Redesigning a nanobody against molybdopterin-guanine dinucleotide biosynthesis protein A

The target is molybdopterin-guanine dinucleotide biosynthesis protein A from a bacterium of the Terrabacteria group. The site is largely helical, bordered by loops and a strand.

Target sequence: MKNIEAVVLAAGYSSRAGAFKPGLDLGGKTVIERCLEGMLPLCDRVIVVGGYQIERLYQILAQYPSVEIVLNRRYVEGMFSSVKVGMSQAKAERILFTPGDHPLISQEVCRSLLRVDGDIVIPTFNGRKGHPVLLTRQIAQEILLENDDSNLRDYIQKKGYQTLAVTDEGILIDLDTKEDYQRIVERVRLTRGRG

Starting nanobody: QVQLQESGGGLVQAGGSLRLSCAASGTIGRVVVSGWYRQAPGKERELVAGIDDDGYTHYADSVKGRFTISRDNAKNTVYLQMNSLKPEDTAVYYCAVVLYSPRDENELDSYWGQGTQVTVSS

Predicted complex (target, then binder):
């Protein structure tokens, strides 16, 4: 029993990408699969919050027995509704949290976060905050009780947090635009080609 | 709709005890988490204690060892037993409950009570 879970958000539609972003190819696996790779070996289960085109998530993630997909029917109301749905499912003492458009989350960063004793731990690269964020079960319960019109960033700022400096800039890399996608495709190709 | 009614507040001497109750009525779905908040005059509302559907509890540092949250699912009621009360515990105490909607278990609904005053005299 690792007593570690992940909450990953994949519910929204992104018009800027012009496609179902979690399903875009990154070197033979989808964006969402790449996002989960570093967390899957460390977690008892990974909770993926879906919404827009959730049937495609089921198809992509069917092969991963530790992945549980949860529907957020209110996904159009914004990211915080998906955060609450994910936190309502989490039961582990330590929870790794990330949006699903961060395909370069390494296992080593996740392991480093898990060594820090804190309620909220955020990785930084050159002073910039990234993902995943480590949360405790207490924090998940507090988020659920937060006003629905709030957001996670404001809650974390008010609550306070610890940072962990890391040397992996992958914590900062998200897929938002077509230019992001092309850059990430090239980075994945080079990384997978190294021995 | 769900309504929450707090009771059990009042005036008590320092060192005394009170038990707050929060009864839920209406069309009640499955509970995800329940909690107690408090707000003293001129201060921000703070979480005091929470309990989830598995019975996992948590407490603010200022009340650990003195307060106990519990629930009775048959009565749809959450309790806060407050022992060894101090003047700094004086506040309005609010119950909050998050439920899966009884109509659609993929939806979360949040409810807040009206509050009950607790006053601890020195």
């Amino acid at each position: 029993m690792k007593n570690i879970e992940a909450v990953v958000l994949a519910a929204g539609y992104s018009s800027r990408a012009g496609a179902f972003k979690p399903g875009l190819d990154l070197g033979g696996k989808t964006v969402i699969e790449r996002c989960l790779e570093g967390m899957l070996p460390l977690c008892d289960r990974v909770i993926v919050v879906g919404g827009y085109q959730i049937e495609r998530l089921y198809q992509i993630l069917a092969q991963y027995p530790s992945v549980e997909i949860v529907l957020n029917r209110r996904y159009v109301e914004g990211m915080f509704s998906s955060v609450k749905v994910g936190m309502s499912q989490a039961k582990a003492e330590r929870i790794l949290f990330t949006p699903g458009d961060h395909p370069l989350i390494s296992q080593e960063v996740c392991r480093s976060l898990l060594r820090v004793d804190g309620d909220i731990v955020i990785p930084t690269f050159n002073g910039r905050k990234g993902h995943p964020v480590l949360l405790t079960r207490q924090i998940a319960q507090e988020i659920l009780l937060e006003n629905d019109d709030s957001n996670l960033r404001d809650y974390i700022q008010k609550k306070g947090y610890q940072t962990l400096a890391v040397t992996d800039e992958g914590i900062l890399i998200d897929l938002d635009t077509k230019e992001d996608y092309q850059r990430i495709v090239e980075r994945v190709r080079l990384t997978r080609g190294r021995g | 709709q769900v309504q929450l009614q707090e009771s059990g507040g009042g005036l008590v001497q320092a060192g005394g005890s009170l038990r707050l109750s929060c009864a839920a009525s209406g069309t009640i779905g499955r509970v995800v988490v329940s909690g107690w908040y408090r707000q003293a005059p001129g201060k921000e509302r703070e979480l005091v204690a929470g309990i989830d559907d598995d019975g996992y509890t948590h407490y603010a540092d200022s009340v650990k060892g003195r307060f106990t949250i519990s629930r009775d699912n048959a009565k749809n009621t959450v309790y806060l037993q407050m022992n060894s009360l101090k003047p700094e515990d004086t506040a309005v105490y609010y119950c909050a409950v998050v439920l899966y909607s009884p109509r659609d278990e993929n939806e979360l609904d949040s409810y807040w009570g009206q509050g009950t005053q607790v006053t601890v005299s020195s």

Numbering is sequential along each chain, not by an antibody scheme. All structures and binding outcomes here are computational estimates, and none has been measured.

One target helix presents Lys84, Ser88 and Gln89, mainly to the nanobody's CDR3, which also reaches Arg73 and Arg74. Another presents Arg137, Gln138 and Gln141 to CDR2, and Leu144 and Leu145 to CDR1 and its neighbors. Each mutant is compared with the parent sequence, the best design so far.

1. Ser110Ala removes a hydroxyl from CDR3, where the serine only grazes target Lys84 and Asp148. The change is predicted to impair binding severely. Alanine has no lasting target contact, and binder Val33 and Tyr56 each lose an interaction with target Gln141. The serine may help shape the loop, since its own contacts hardly explain the penalty.

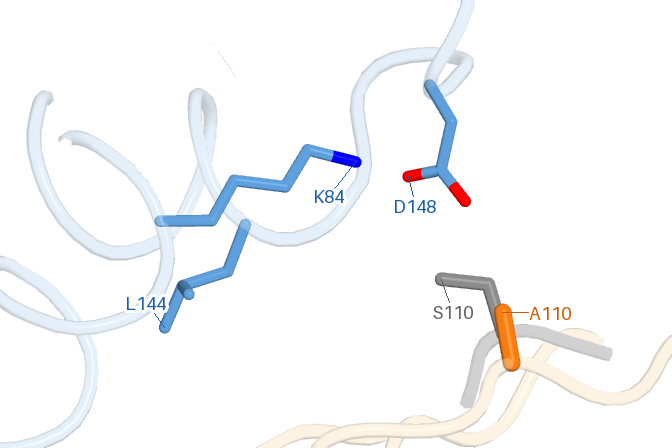
Ser110Ala near Lys84, Leu144 and Asp148, with the old side chain gray, the new one orange and target residues blue. These views use one predicted model apiece and draw its polar contacts as dashes; the text follows the consensus of the predictions, so the two can differ.

2. Gly50Asn+Tyr100His alters a CDR2 glycine that brushes target Gln141 and a CDR3 tyrosine that lies against Ser88 and hydrogen bonds to it and Gln89. The pair is computed to be strongly unfavorable. No reliable complex emerges. Asparagine may crowd the interface, or histidine may fall short of the tyrosine's partners, but the effects cannot be separated.

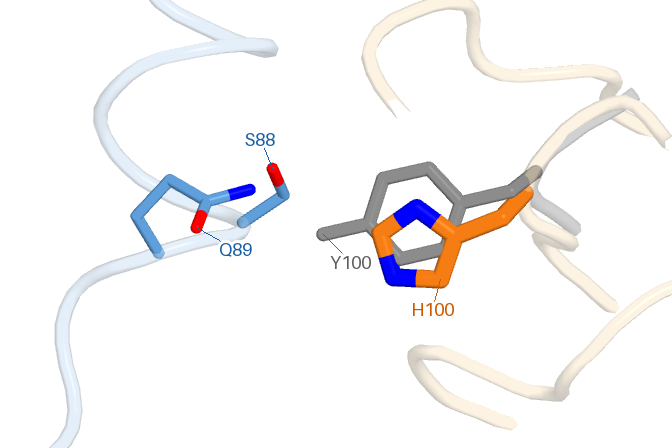
Tyr100His with target Ser88 and Gln89.

3. Asp54Gly removes a CDR2 side chain that forms salt bridges with target Lys91 and Arg137. This is predicted to improve binding, and the mutant becomes the parent sequence. Glycine scarcely reaches Arg137, while binder Tyr56 shifts its packing from Gln141 to Gln138. Asp52 and Asp53 already pair with those basic target residues, so another carboxylate may be worth less than a flexible turn.

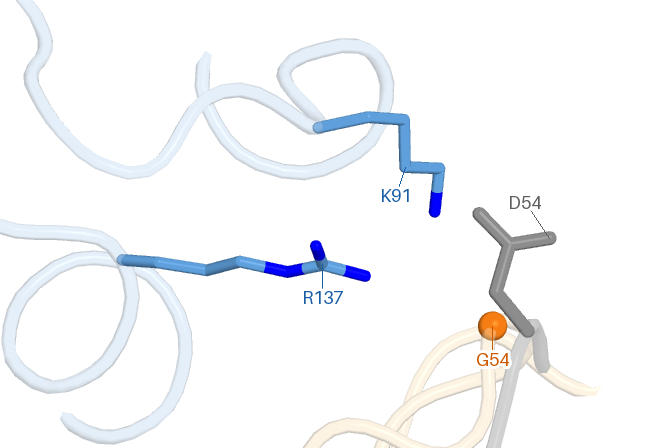
Asp54Gly with target Lys91 and Arg137.

4. Asp52Glu lengthens the CDR2 residue that pairs with target Arg137 and hydrogen bonds to Gln141. The computed effect is highly unfavorable, and the nanobody cannot be placed with confidence. The charge is unchanged, so the extra methylene probably makes the carboxylate harder to fit.

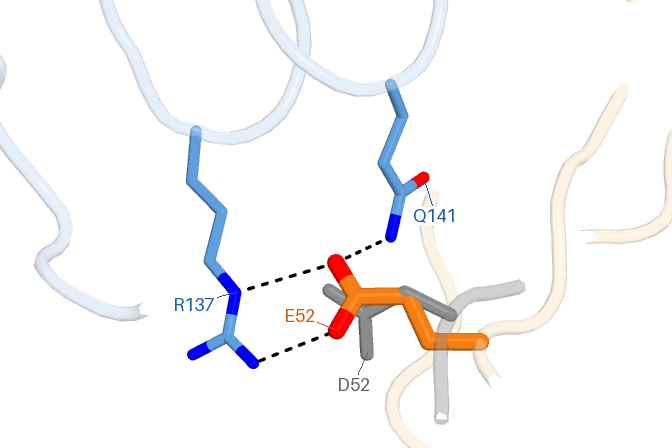
Asp52Glu with target Arg137 and Gln141.

5. Leu108Trp enlarges a CDR3 residue that rests on target Lys84 and Ser88 while its backbone hydrogen bonds to Arg74. Predicted binding is greatly impaired. The binding mode becomes uncertain, plausibly because a rigid indole cannot occupy the leucine's space against the helix.

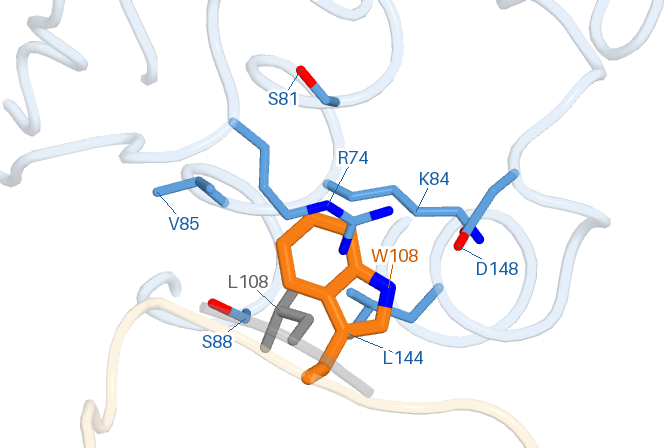
Leu108Trp among target residues including Arg74, Lys84, Val85 and Ser88.

6. His58Gln replaces a CDR2 ring that packs against target Gln138 and Gln141 and hydrogen bonds to the latter. It is computed to be very unfavorable. Glutamine keeps those contacts and adds a hydrogen bond to the Gln138 backbone, though binder Tyr56 loses one to target Glu93. A flat ring may matter more here than polar bonding.

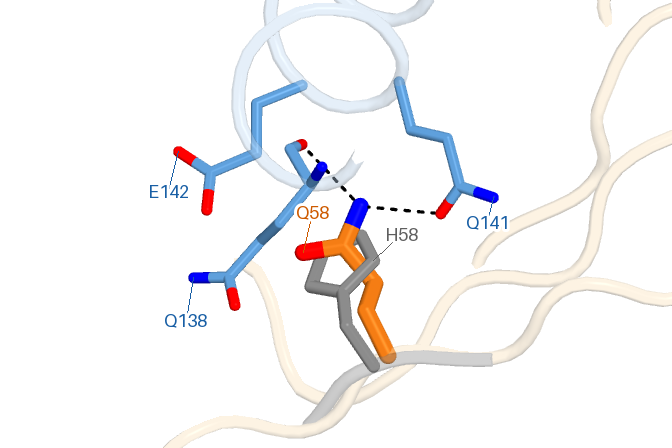
His58Gln with target Gln138, Gln141 and Glu142.

7. His58Phe puts a nonpolar ring in place of that same histidine over target Gln138 and Gln141. The change is computed to be favorable and is carried forward. Phenylalanine gives up the hydrogen bond but extends the packing to Glu142, and binder Tyr56 and Tyr59 gain hydrogen bonds to Gln138. The likely advantage is better coverage of the helix, whose long polar side chains also offer aliphatic surface.

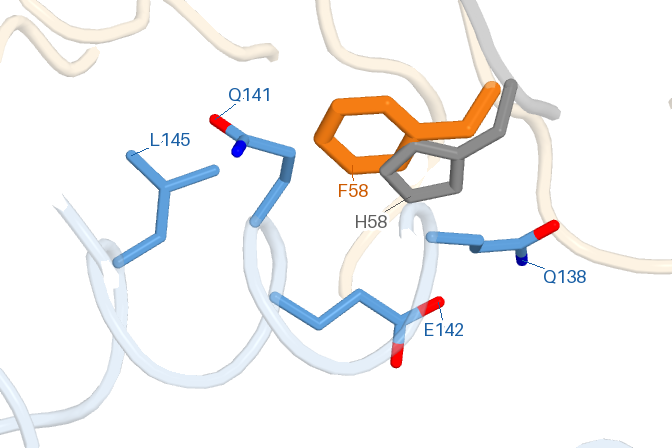
His58Phe with target Gln138, Gln141, Glu142 and Leu145.

8. Gly55Asp adds a charge at a CDR2 position with no persistent target contact. Predicted binding is essentially unchanged, and the parent sequence stays. The aspartate finds no partner either, which probably explains the indifference, although binder Tyr59 loses its backbone hydrogen bond to target Gln138.

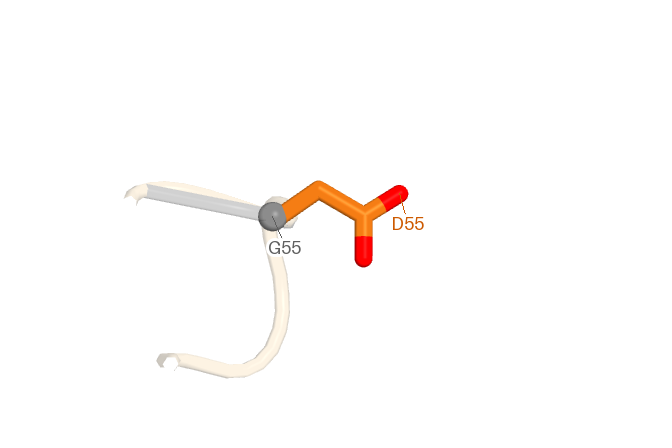
Gly55Asp, with no target residue close enough to be drawn.

9. Asp52Glu+Tyr100Phe lengthens the partner of target Arg137 and removes the hydroxyl from the tyrosine that bonds to Ser88 and Gln89. Together they are predicted to impair binding. Glutamate makes the salt bridge this time, but binder Asp53 loses its own to target Lys91. Phenylalanine still lies on Ser88, without the hydrogen bonds. That loss may contribute, but Asp52Glu was unfavorable alone in an earlier parent and could account for the result.

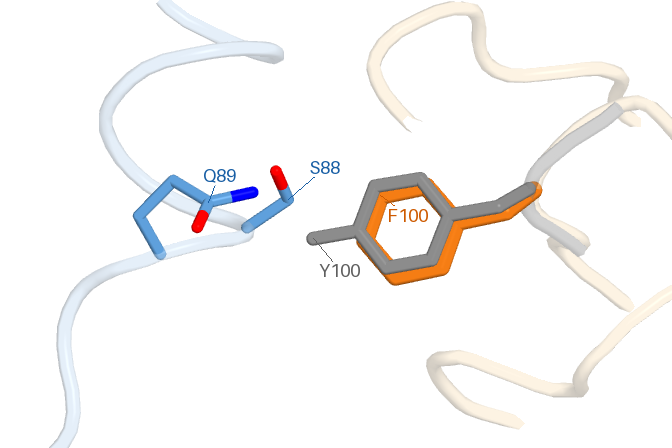
Tyr100Phe with target Ser88 and Gln89.

10. Val32Leu extends a CDR1 side chain that sits against target Ser88. The result is computed to be unfavorable. Leucine reaches Leu144 as well, but binder Tyr100 loses both its packing and its hydrogen bonding with Ser88. The larger residue appears to displace a more valuable neighbor.

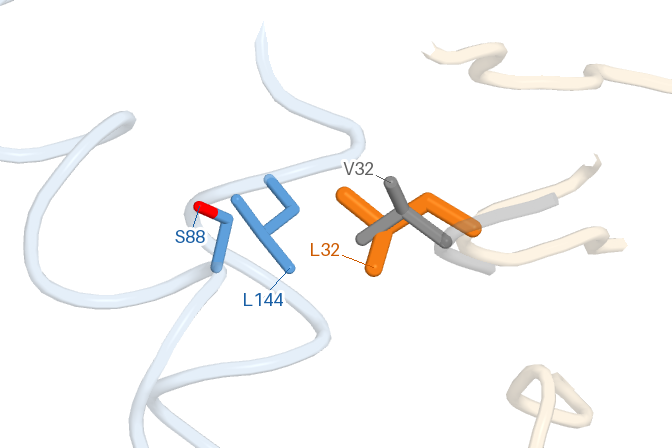
Val32Leu with target Ser88 and Leu144.

11. Tyr56Asp+Leu108Ala removes the CDR2 ring lying on target Arg137, Gln138 and Gln141 and trims the CDR3 leucine on Lys84 and Ser88. This mutant is predicted to impair binding sharply. It yields no dependable docking arrangement. Losing packing on both helices is a reasonable explanation, though neither change is tested alone.

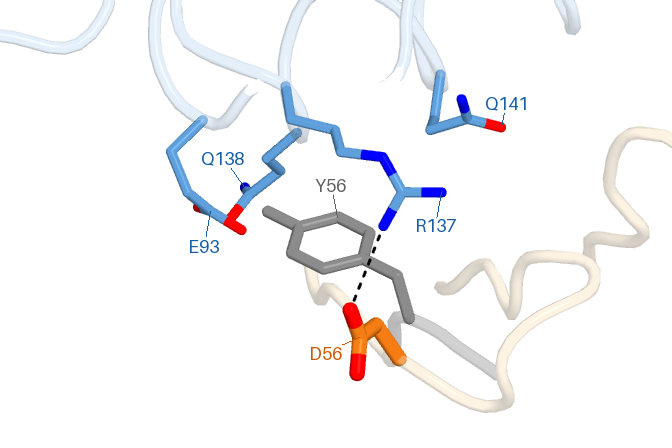
Tyr56Asp with target Glu93, Arg137, Gln138 and Gln141.

12. Tyr56Phe+Ala96Leu takes the hydroxyl from that CDR2 ring, which hydrogen bonds to the target's Gln138 backbone, and enlarges an alanine at the base of CDR3 that only skims Leu145. The combination is predicted to improve binding and becomes the parent sequence. Phe56 stays on Arg137 and Gln138 without the hydrogen bond, and Leu96 now packs against Leu145. Either nonpolar contact could supply the gain.

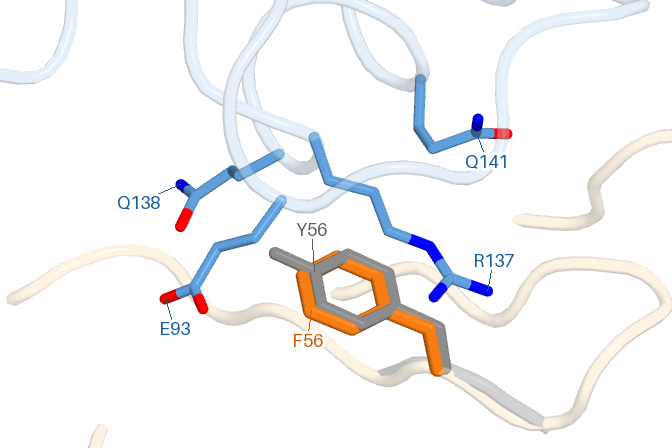
Tyr56Phe with target Glu93, Arg137, Gln138 and Gln141.

13. Leu96Tyr sets an aromatic ring where the new leucine meets target Leu145. A large impairment of binding is predicted. Tyrosine still touches Leu145, so the contacts offer no explanation, but its bulk may strain the base of the loop.

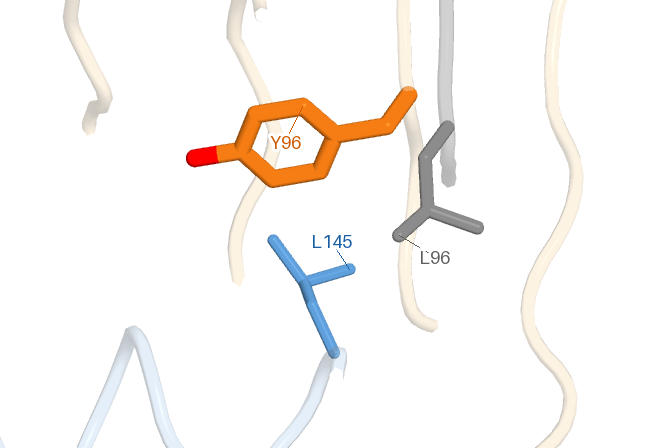
Leu96Tyr with target Leu145.

14. Leu96Ser makes the same neighbor of target Leu145 small and polar. The change is computed to be about neutral and is not kept. Serine hardly reaches Leu145, so the leucine's packing seems dispensable. This suggests, without proving it, that Tyr56Phe supplied most of the gain in mutant 12.

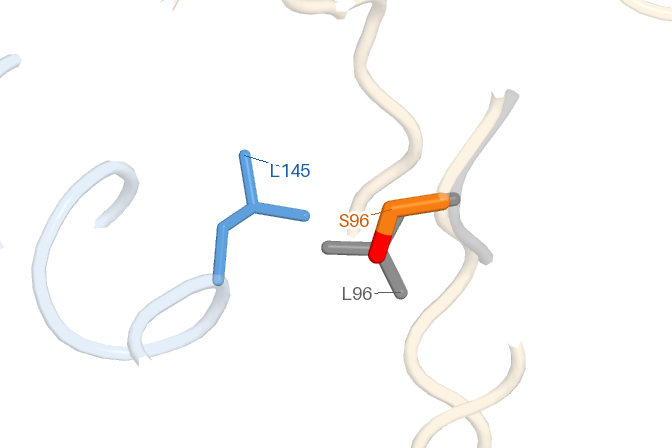
Leu96Ser with target Leu145.

15. Tyr59His changes a CDR2 residue in only glancing contact with target Gln138. Predicted binding stays about the same, so the parent sequence is retained. Histidine is just as peripheral, and new packing of binder Leu47 on target Leu145 brings no evident benefit.

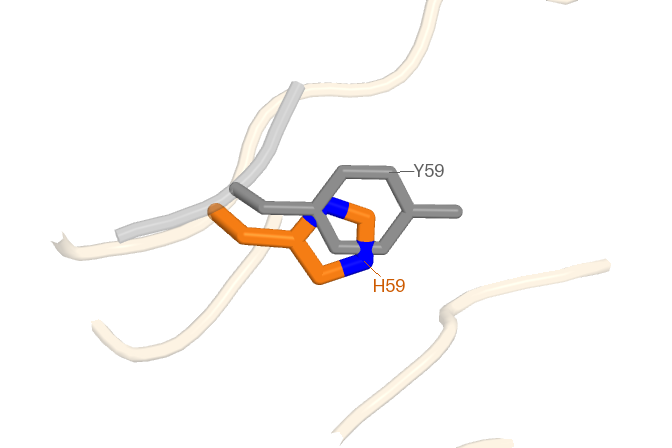
Tyr59His, with no target residue near enough to be shown.

The best design is mutant 12, carrying Asp54Gly+Tyr56Phe+His58Phe+Ala96Leu. Its interface is modelled with confidence, and its predicted binding is far better than that of the start.

Final nanobody: QVQLQESGGGLVQAGGSLRLSCAASGTIGRVVVSGWYRQAPGKERELVAGIDDGGFTFYADSVKGRFTISRDNAKNTVYLQMNSLKPEDTAVYYCLVVLYSPRDENELDSYWGQGTQVTVSS

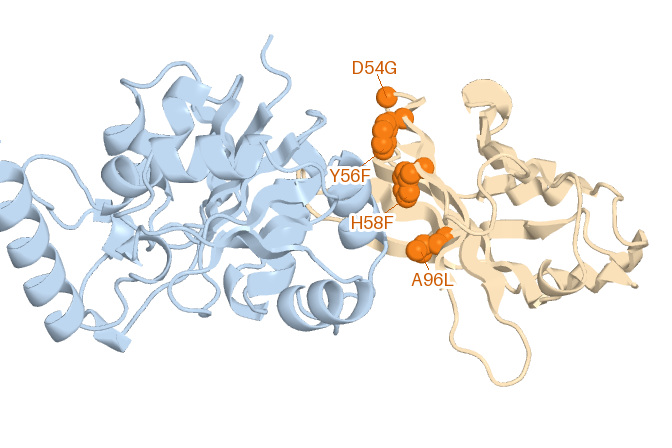
The final complex, with the target pale blue, the binder pale orange and side chains that differ from the start as orange spheres.

Against this target, the predictions favor nonpolar aromatic rings at binder positions 56 and 58, covering the helix from Arg137 to Leu145. Beside them they favor glycine at 54 and the short Asp52 for target Arg137, while Asp53 pairs with Lys91 and Glu107 with Arg74. On the other helix, the favored arrangement has binder Tyr100 hydrogen bonding to Ser88 and Gln89, a compact Val32 leaving it room, and Leu108 resting on Lys84 and Ser88. Binder Val33 and Tyr37 cover target Leu145, where position 96 accepts leucine or serine, and positions 55 and 59 tolerate the changes tried.

The predictions argue against extra bulk at binder positions 32, 52 and 108, tyrosine at 96, glutamine at 58 and alanine in place of Ser110. They also caution against judging a change by its salt bridges and hydrogen bonds alone, since every retained mutant gives up a polar contact.